Antibody Fv variants against an ArsR family transcriptional regulator

The target is a DNA-binding transcriptional regulator of the ArsR family, from Verrucomicrobiae; the sequence shown may be one domain of it.

Target sequence: MMVELSAFGKALSHPARIAILHFMADKGEVPCLDIVAAVPLSQPACSRHVAELTKVGLLVARPDGNHVFYRLERASLARFCEAMSATLHPKTPLPLASLPTS

Starting design, VH and VL: VH: EVQLVESGGGVVQPGGSLRLSCAASGFTFSDYVMHWVRQAPGKGLEWVSVISVDGYLTYYADSVKGRFSISRDDSKNSLYLQMNSLRTEDTALYYCAKRSHYRDYRRNTLYLALDVWGQGTTVTVSS VL: QSVLTQPPSASGTPGQRVTISCSGSSSIDDGYGINWYQQLPGTAPKLLIYSNNKRPSGVPDRFSGSKSGTSASLAISGLQSEDEADYYCAAILYNSKLVFGGGTKLTVL

Computed backbone of the complex, before any changes:
């Protein structure tokens, strides 16, 4: 849990990797060149960012000949969001009477 | 026809602001990385800014970083450049440009070029 | 500010072959190659050459490009008066910034 949370945090610590995930959020499986075409990055830089996301399981690679296809692993992203929420929220909820204006 | 039309240029004093617009037509605007490029009178081309297809990732020339903000609205097929804290050296003709991409899957390569340019909109910063 | 160096001017007479150089460091070669843009007087730039040596549709074959190491070259054979223009090389740097050369004004004598 905490090792996975730290690894996901590290993977998300670069704005280029957030942009790649955002591009892929409404996509199915796409070839690597489609990711490269969507961002203003060099192809080697884009490939390194995609590799970092794949390493932690946020993307899944499917080799097919000399091409590689990627998809967003939505379960992994959802698990990361749940882990962050659980880490940051106290287990004892505040009573609504202690929030008088909001 | 594939077309880009810039607007919003004008005359402003130093320290002023302008917002440039670029209307796109004839292609699927949301599929393309977009650029702003400027040209001072009698000078060469100077890259200003770039935006990713989803609008999330932006880069700027050092000369404008912190003062200019690129954005896009895909529902309006429009690219924008918000220019703040303008200086006399920002005086230029401002172009928007579409970055085309061609995929050669056989070679696993991508070709990139600014294939469509607008006619530009003039920004003059003077007292 | 330009990491791509072009001669500021070039000239030739009709029918001649003219070359325009573009030189930079290896840090500019991120795998996308060098593009060339033509700017006729009073007009927007037009893509002339992409990926070092490829012509978009509608560009005459008397325009050609090449690259060797960190140097690129635009060649114009059979020079015509309509070729009088400014010519810019361009590259995407590995830090994702686009850079233009300083431009070369071609005069047709």
């Amino acid at each position: 849990m905490m090792v996975e949370l730290s690894a996901f945090g590290k993977a998300l610590s670069h704005p280029a990797r957030i942009a790649i995930l955002h591009f892929m959020a409404d996509k199915g499986e796409v070839p690597c060149l489609d990711i490269v075409a969507a961002v203003p990055l060099s192809q080697p830089a884009c490939s390194r960012h995609v590799a970092e996301l794949t390493k932690v399981g946020l993307l899944v690679a499917r080799p097919d000949g000399n091409h590689v296809f990627y998809r967003l692993e939505r379960a992994s992203l959802a698990r990361f969001c749940e882990a962050m929420s659980a880490t940051l929220h106290p287990k004892t909820p505040l009573p609504l009477a202690s929030l008088p204006t909001s | 026809e594939v077309q880009l039309v810039e607007s919003g240029g004008g005359v402003v004093q130093p320290g002023g602001s302008l917002r440039l617009s670029c209307a796109a037509s004839g292609f699927t605007f949301s599929d393309y990385v977009m650029h702003w490029v400027r040209q001072a009178p009698g000078k060469g081309l100077e890259w200003v800014s770039v935006i990713s297809v989803d609008g999330y990732l932006t880069y700027y020339a050092d000369s404008v970083k912190g003062r200019f903000s690129i954005s896009r609205d895909d529902s309006k097929n429009s690219l924008y450049l918000q220019m703040n804290s303008l200086r006399t050296e920002d005086t230029a003709l401002y172009y928007c440009a579409k970055r085309s991409h061609y995929r050669d899957y056989r070679r696993n390569t991508l070709y990139l070029a600014l294939d469509v340019w607008g006619q530009g909109t003039t920004v003059t910063v003077s007292s | 500010q330009s990491v791509l160096t072009q001669p500021p001017s070039a000239s030739g007479t009709p029918g001649q072959r003219v070359t325009i150089s573009c030189s930079g460091s290896s840090s500019i070669d991120d795998g996308y190659g060098i593009n060339w843009y033509q700017q006729l007087p009073g007009t927007a730039p037009k893509l002339l050459i992409y990926s070092n040596n490829k012509r978009p549709s509608g560009v005459p074959d008397r325009f050609s490009g090449s690259k060797s190491g960190t140097s690129a070259s635009l060649a114009i054979s059979g020079l015509q008066s309509e070729d009088e223009a400014d010519y810019y090389c361009a590259a995407i740097l590995y830090n994702s910034k686009l850079v233009f050369g300083g431009g070369t004004k071609l005069t047709v004598l």

Every structure and every outcome described here was computed, not measured, so experiments might show something different. Residues are numbered sequentially along each chain as shown.

1. The first variant carried two edits in VH. Y56L, in CDR-H2, replaced a tyrosine that packed against target Ile18 and Ala19. N108E, in CDR-H3, replaced an asparagine that made only light contact with target Leu33, Gln43, Asn66 and His67. The pair was predicted to bind better than the starting design, and it became the best design so far. Leu56 now packed against target His22, while Glu108 hydrogen bonded to His67 and, through its own backbone, to Gln43. An acidic side chain beside a histidine is a plausible source of the gain, but the two edits were made together and the credit cannot be divided.

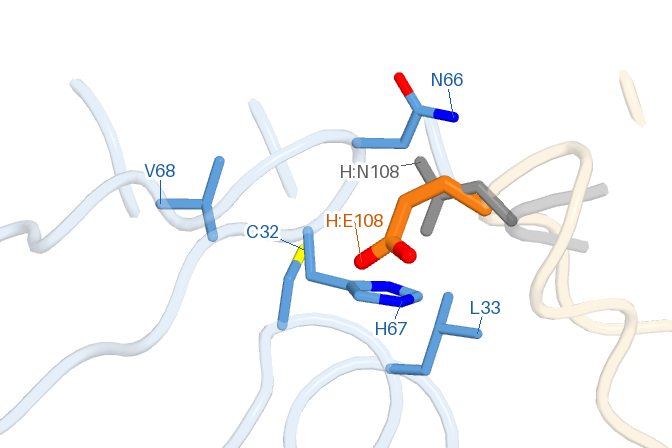
Close-up of VH N108E, with the old side chain in gray, the new one in orange and target residues including Leu33, Asn66 and His67 in blue. In every panel, a dashed line is a polar contact in that particular model; the text counts only contacts that most of the models share.

2. The next variant enlarged two VH leucines. L57W was in CDR-H2, where Leu57 lay against target Pro15, Ala16, Ala19 and Pro40. L110Y was in CDR-H3, where Leu110 packed on target Leu33, Val36 and Ala37 and its backbone hydrogen bonded to Gln43. This variant was predicted to bind far worse, so the best design so far was kept. The model did not settle on a reliable placement for the variant, so there are no new contacts to read. Both new side chains are much bulkier than leucine, and one or both may have been too large for these small hydrophobic surfaces.

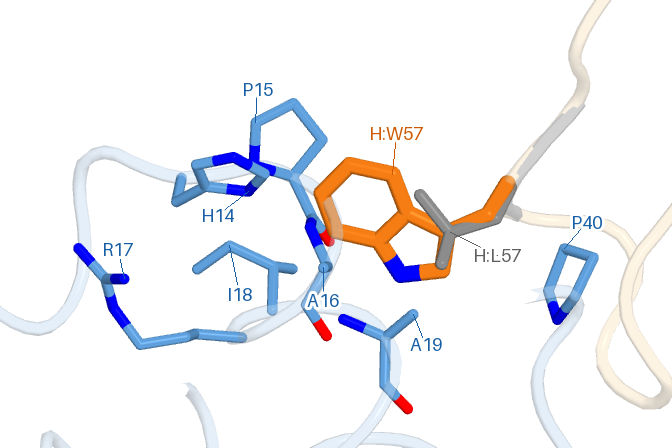
Close-up of VH L57W, laid onto the earlier design's pose, with target residues including Pro15, Ala16, Ala19 and Pro40.

3. Three edits followed. VH S52Y, in CDR-H2, replaced a small serine resting on target Pro40. VH E108Q, in CDR-H3, exchanged the glutamate bonded to target His67 for its neutral amide counterpart. VL S96I, in CDR-L3, replaced a serine whose side chain hydrogen bonded to the backbone of target Pro40. The combination ranked far lower than the best design so far, which was retained. Again the variant had no dependable modelled placement. The edits removed a charge, added bulk at position 52 and put a greasy side chain where a polar one had been bonding; any of these could have contributed, and nothing here separates them.

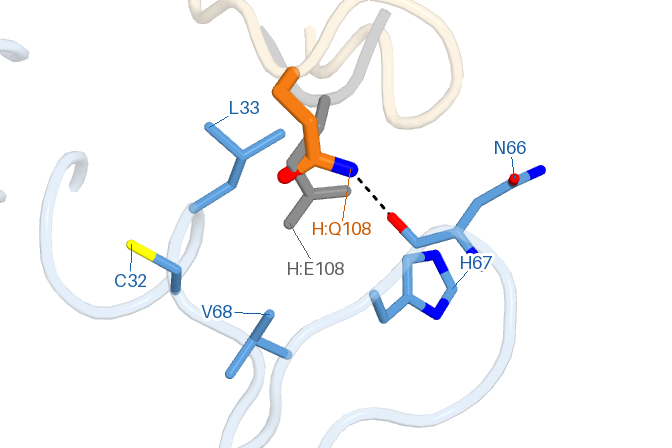
Close-up of VH E108Q, with target residues including Leu33, Asn66 and His67.

4. This variant changed three VH positions. V50I, in CDR-H2, added a little length to a valine packed on target Pro40. L57F, also in CDR-H2, put an aromatic ring in place of the leucine touching target Pro15, Ala16, Ala19 and Pro40. R103S, in CDR-H3, shortened an arginine that formed a salt bridge with target Asp34. Together they were predicted to be severely damaging, and the best design so far stood. No trustworthy arrangement of the variant emerged. Serine carries no charge, so it cannot replace the salt bridge to Asp34, which is one likely part of the loss; the share due to the other two edits is unknown.

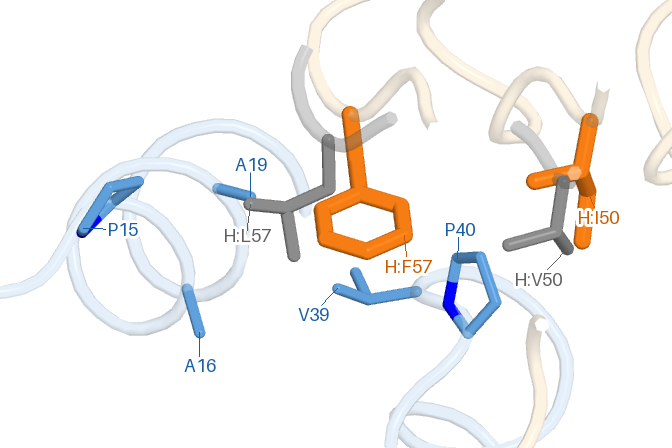
Close-up of VH L57F and V50I, with target residues including Pro15, Ala16, Ala19 and Pro40.

5. Two neighbors in CDR-H3 were edited next. VH E108N restored the asparagine of the starting design, in place of the glutamate that bonded to target His67 and, by its backbone, to Gln43. VH T109K replaced a threonine that only grazed target Leu33 and Gln43 with a longer, positively charged lysine. The pair was predicted to be tolerated, ranking about level with the best design so far, which was not replaced. Asn108 kept the backbone hydrogen bond to Gln43 but lost the one to His67, and Lys109 still only grazed the target. Elsewhere, VH Tyr105 gained a hydrogen bond to target Asp34, while VH Arg99 lost one to the backbone of Val36. Such exchanges may have balanced out.

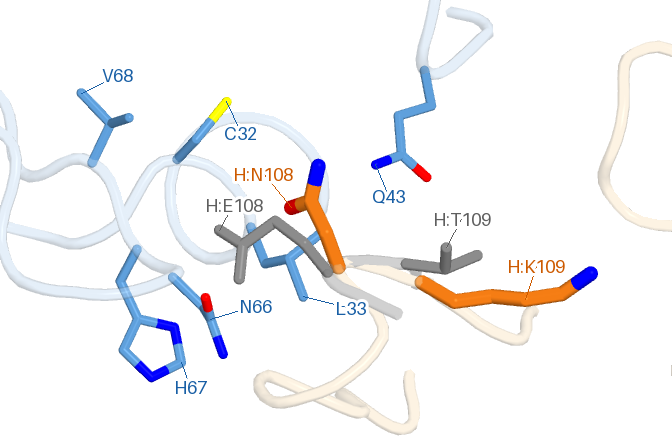
Close-up of VH E108N and T109K, with target residues including Leu33, Gln43 and His67.

6. One edit here fell in each chain. VH D54N, in CDR-H2, turned an aspartate that packed on and hydrogen bonded to target His22 into its neutral amide. VL G31D, in CDR-L1, gave a side chain to a glycine that had no steady contact with the target. The variant was predicted to bind better, and it became the best design so far. Asn54 kept the hydrogen bond to His22 and added one to the backbone of target Ala19, whereas VL Asp31 came only marginally near Pro44. The contacts therefore point toward Asn54, whose neutral amide suits this polar spot, though the edits were not tested apart.

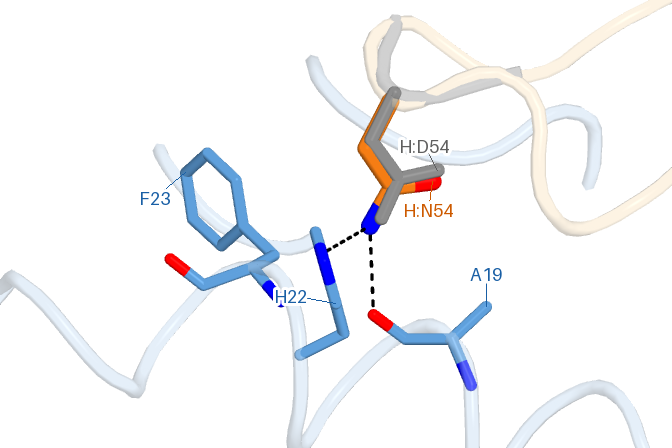
Close-up of VH D54N, with target residues Ala19, His22 and Phe23.

7. The following variant combined VH V53I and N54K, both in CDR-H2, with VL L98A in CDR-L3. Val53 packed on target Phe23 and Ala38 and shared a backbone-to-backbone hydrogen bond with Ala38. Asn54 hydrogen bonded to His22 and to the backbone of Ala19. VL Leu98 had no steady target contact. The set was predicted to bind far worse, leaving the best design so far in place. The model gave no reliable position for the changed residues. Lysine is longer than asparagine and positively charged, so it may not have fitted the site where the short amide bonded, but the larger isoleucine beside it could also have contributed.

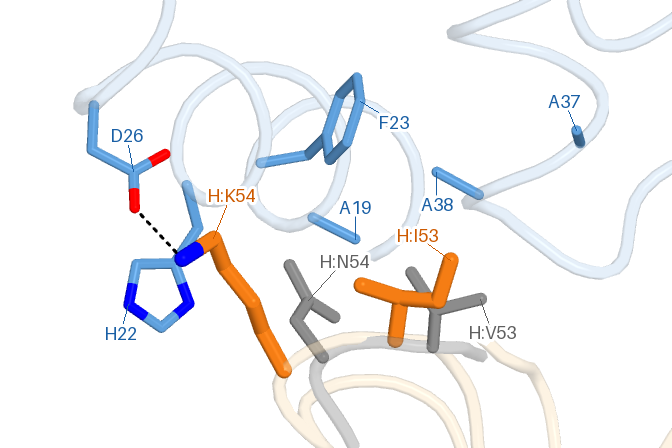
Close-up of VH N54K and V53I, with target residues including Ala19, His22, Phe23 and Ala38.

8. Two VH loops changed in this variant. L56F, in CDR-H2, replaced the leucine packed on target Ala19 and His22 with a larger aromatic residue. R99V, in CDR-H3, replaced an arginine whose side chain hydrogen bonded to the backbone of target Val36, Ala37 and Val39. The variant ranked lower, and the best design so far was carried on. Phe56 touched the same two residues as before, but Val99 made no steady contact at all. Valine has no polar group with which to replace arginine's hydrogen bonds, which probably explains much of the predicted loss, although Phe56 is not cleared by this result.

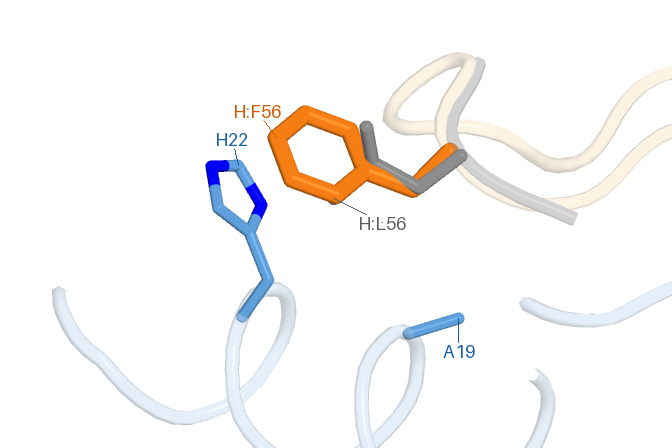
Close-up of VH L56F, with target residues Ala19 and His22.

9. VH L57F came back, this time with VH E108D. Leu57 was touching target Pro15, Ala16, Ala19, Pro40 and Leu41. Glu108 packed on and hydrogen bonded to His67, with its backbone bonded to Gln43. The pair was predicted to bind worse than the best design so far, which remained. Asp108 preserved every listed contact of the glutamate. Phe57 reached His14 but gave up Ala19, and nearby VH Ser52 and Tyr59 lost their packing on Pro40, Tyr59 also letting go of Leu41. The larger ring may have disturbed its neighbors in CDR-H2, gaining one contact at the cost of several.

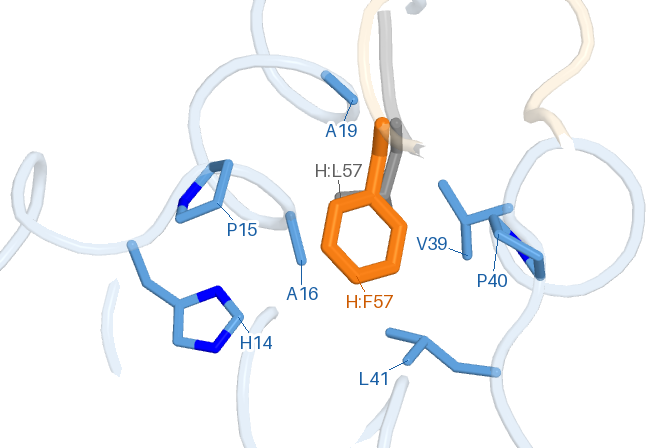
Close-up of VH L57F, with target residues including His14, Pro15, Ala16, Pro40 and Leu41.

10. Three edits were made here. VH R106E, in CDR-H3, reversed the charge of an arginine with no steady target contact. VH T109W, in the same loop, replaced the threonine grazing target Leu33 and Gln43 with a large aromatic residue. VL S96G, in CDR-L3, removed the side chain of a serine packed on target Leu41. The variant was predicted to bind better and became the best design so far. Trp109 packed on target Gln43 and Pro44, Glu106 still touched nothing steadily, and VL Gly96 lost the contact with Leu41. The broad tryptophan surface against proline is the likeliest source of the gain, since it is the only new contact, but the edits were never separated.

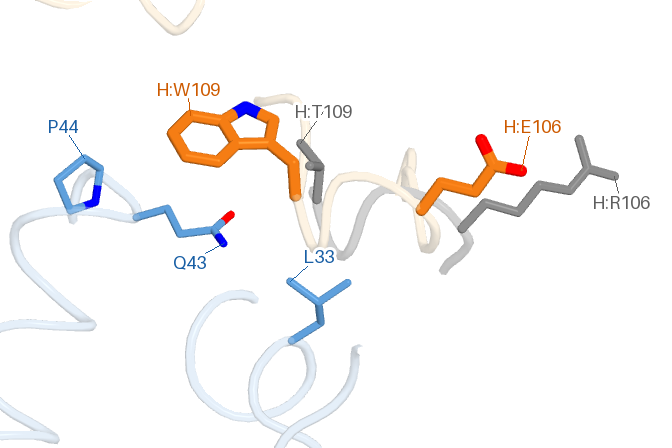
Close-up of VH T109W and R106E, with target residues Leu33, Gln43 and Pro44.

11. Two more CDR-H3 positions were edited together. VH Y105L replaced a tyrosine packed on target Leu33 and His67, and VH L112F enlarged a leucine that lay only loosely near target Leu41 and Ser42. The change was predicted to be roughly neutral, so the best design so far was kept. Leu105 lost steady contact with the target, while Phe112 packed on Val36. VH Leu110 also picked up Leu33, and VL Asp29 gained a hydrogen bond to Ser42. The new contacts may have made up for those lost with the tyrosine.

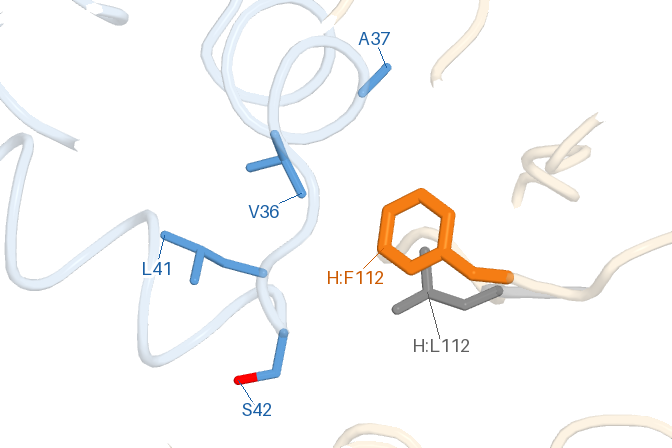
Close-up of VH L112F, with target residues Val36, Ala37, Leu41 and Ser42.

12. This variant joined two conservative edits in CDR-H2 to a sharper one in CDR-L1. VH S52T added a methyl group to the serine packed on target Pro40. VH L56I altered the shape of the leucine on Ala19 and His22. VL Y32P replaced a tyrosine that packed on target Ser42 and Gln43 and hydrogen bonded to the backbone of Gln43. The trio was predicted to be damaging, and the best design so far did not change. Thr52 kept Pro40 and added Val39, and Ile56 held both of its contacts, but VL Pro32 made none. Proline has neither tyrosine's hydroxyl nor its aromatic ring, so the light chain edit is the likeliest cause, though not an isolated one.

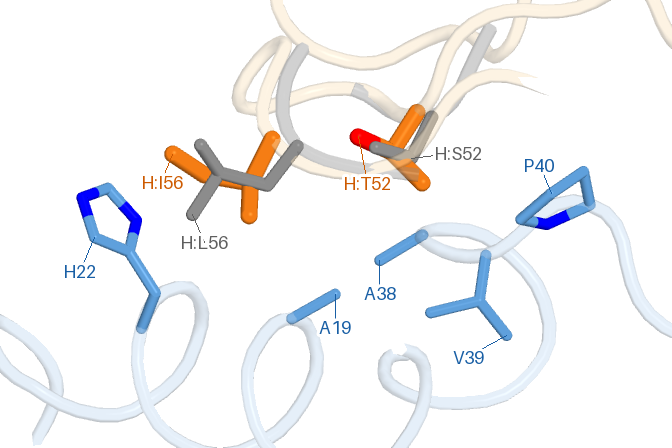
Close-up of VH S52T and L56I, with target residues including Ala19, His22, Val39 and Pro40.

13. Two CDR-H2 edits came next. VH S52H put a larger, polar ring in place of the serine on target Pro40. VH L57M exchanged the leucine against target Pro15, Ala16, Pro40 and Leu41 for a more flexible hydrophobic residue. The pair was predicted to bind far worse, and the best design so far held its place. The model offered no dependable pose. Methionine resembles leucine in size and polarity, so the bulk of histidine at position 52 may be the greater problem, but this remains a guess.

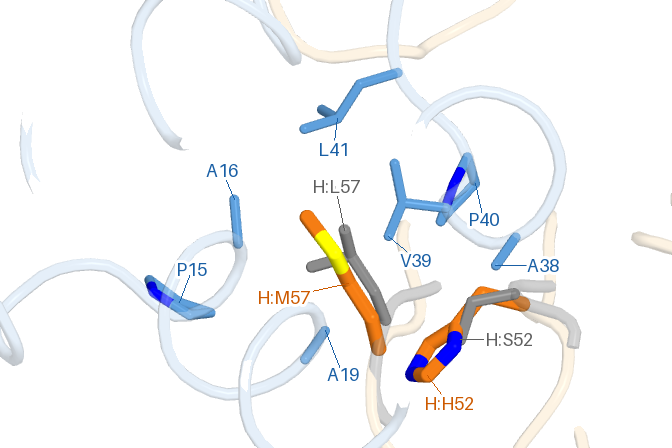
Close-up of VH L57M and S52H, with target residues including Pro15, Ala16, Pro40 and Leu41.

14. VH L57E placed a negative charge where leucine met target Pro15, Ala16, Pro40 and Leu41. VH R99F replaced the arginine hydrogen bonded to the backbone of target Val36, Ala37 and Val39 with an aromatic, uncharged residue. The variant ranked far below the best design so far, which was retained. No settled placement was modelled. A charge set against a hydrophobic surface and the loss of arginine's hydrogen bonds would both be expected to weaken binding, and their effects cannot be told apart.

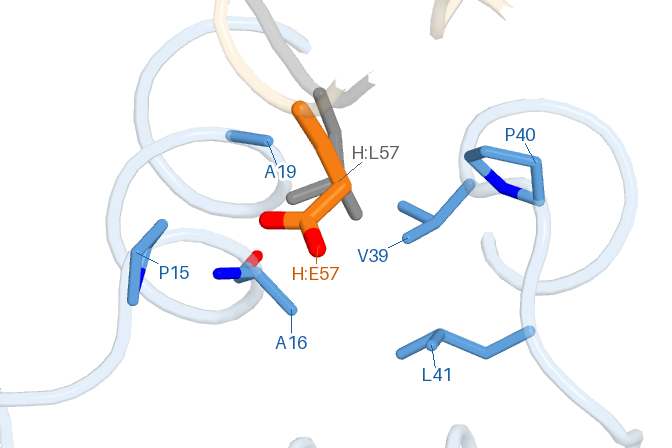
Close-up of VH L57E, with target residues including Pro15, Ala16, Pro40 and Leu41.

15. VH L57W was tried again, now alongside VH Y105S. Leu57 packed on target Pro15, Ala16, Pro40 and Leu41, and Tyr105 on Leu33 and His67. The variant was predicted to bind far worse, so the best design so far stayed. Trp57 kept all four contacts and added His14, yet VH Tyr59 lost both Pro40 and Leu41, and Ser105 no longer touched the target steadily. Serine is too small to replace tyrosine's packing, and the bulk of tryptophan may have displaced Tyr59; the contact changes alone hardly account for so large a drop.

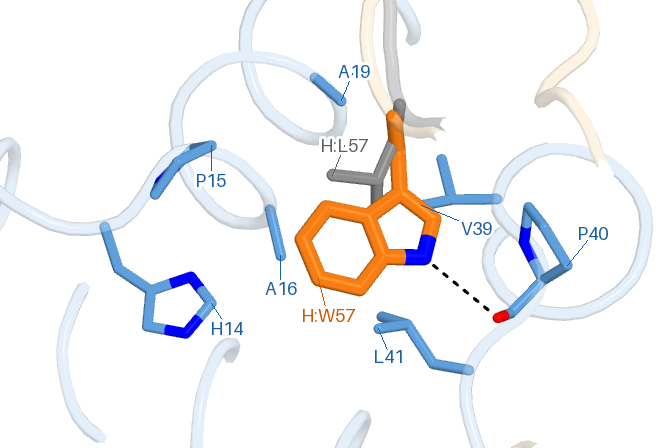
Close-up of VH L57W, with target residues including His14, Pro15, Ala16, Pro40 and Leu41.

16. Here two VH leucines became tyrosines: L57Y, at the same surface of target Pro15, Ala16, Pro40 and Leu41, and L110Y, where Leu110 packed on Val36 and Ala37 and its backbone bonded to Gln43. The pair was predicted to be strongly damaging, and the best design so far was left unchanged. Tyr57 kept its four contacts, and Tyr110 kept its own while adding Leu33. However, VH Ser52 and Tyr59 lost Pro40, and VH Val53 lost Phe23. The added bulk may have disturbed CDR-H2, but the contacts do not fully explain the size of the loss.

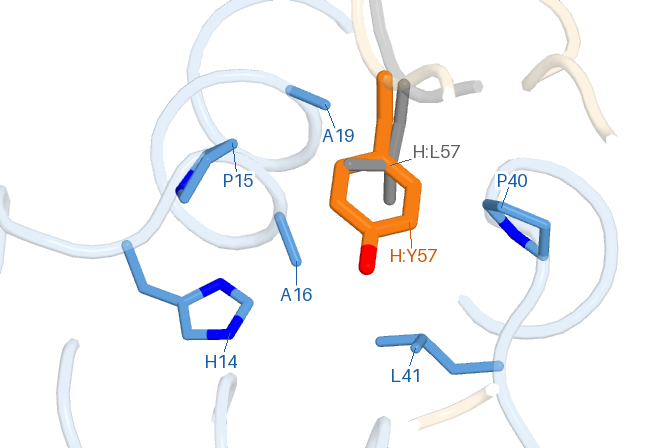
Close-up of VH L57Y, with target residues including His14, Pro15, Ala16, Pro40 and Leu41.

The overall best was the variant from paragraph 10, predicted to bind far better than the starting design. It carries VH D54N, Y56L, R106E, N108E and T109W, and VL G31D and S96G.

Overall best design, VH and VL: VH: EVQLVESGGGVVQPGGSLRLSCAASGFTFSDYVMHWVRQAPGKGLEWVSVISVNGLLTYYADSVKGRFSISRDDSKNSLYLQMNSLRTEDTALYYCAKRSHYRDYEREWLYLALDVWGQGTTVTVSS VL: QSVLTQPPSASGTPGQRVTISCSGSSSIDDDYGINWYQQLPGTAPKLLIYSNNKRPSGVPDRFSGSKSGTSASLAISGLQSEDEADYYCAAILYNGKLVFGGGTKLTVL

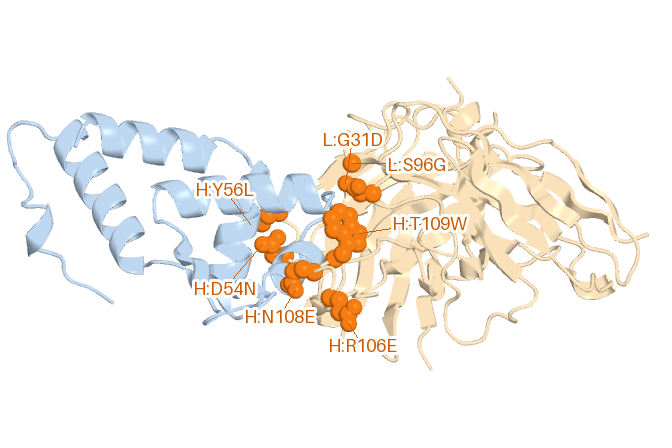
The whole final complex, with the target in pale blue, the binder in pale orange and the side chains that differ from the start as orange spheres.

What this target wants from a binder, as far as the predictions go, is a compact, mostly hydrophobic CDR-H2 beside a CDR-H3 that mixes polar and greasy contacts. At VH 57 they favor leucine, against target Pro15, Ala16, Pro40 and Leu41. Phenylalanine, tryptophan, tyrosine, methionine and glutamate all appeared there in variants that ranked lower, though always with other edits. At VH 52, small serine is the safe choice, and at VH 50 and 53, valine; larger replacements occurred only in losing combinations. Leucine at VH 56 and asparagine at VH 54 suit the area around target Ala19 and His22, where lysine at 54 looks risky.

In CDR-H3, the predictions favor keeping Arg99 for its hydrogen bonds to the target's backbone, Arg103 for its salt bridge with Asp34, and Leu110 for its packing on Val36 and Ala37. Glutamate at VH 108 can bond to His67, but asparagine was tolerated there alongside T109K, so the acid is helpful rather than clearly essential. Tryptophan at VH 109 is favored for packing on Gln43 and Pro44. Tyr105 seems replaceable by leucine when L112F is also present, while serine there is doubtful. In the light chain, Tyr32 is worth keeping for Ser42 and Gln43. Above all, the predictions advise against adding bulk or charge to the tightly packed CDR-H2 surface, even when the new side chain appears to keep its contacts.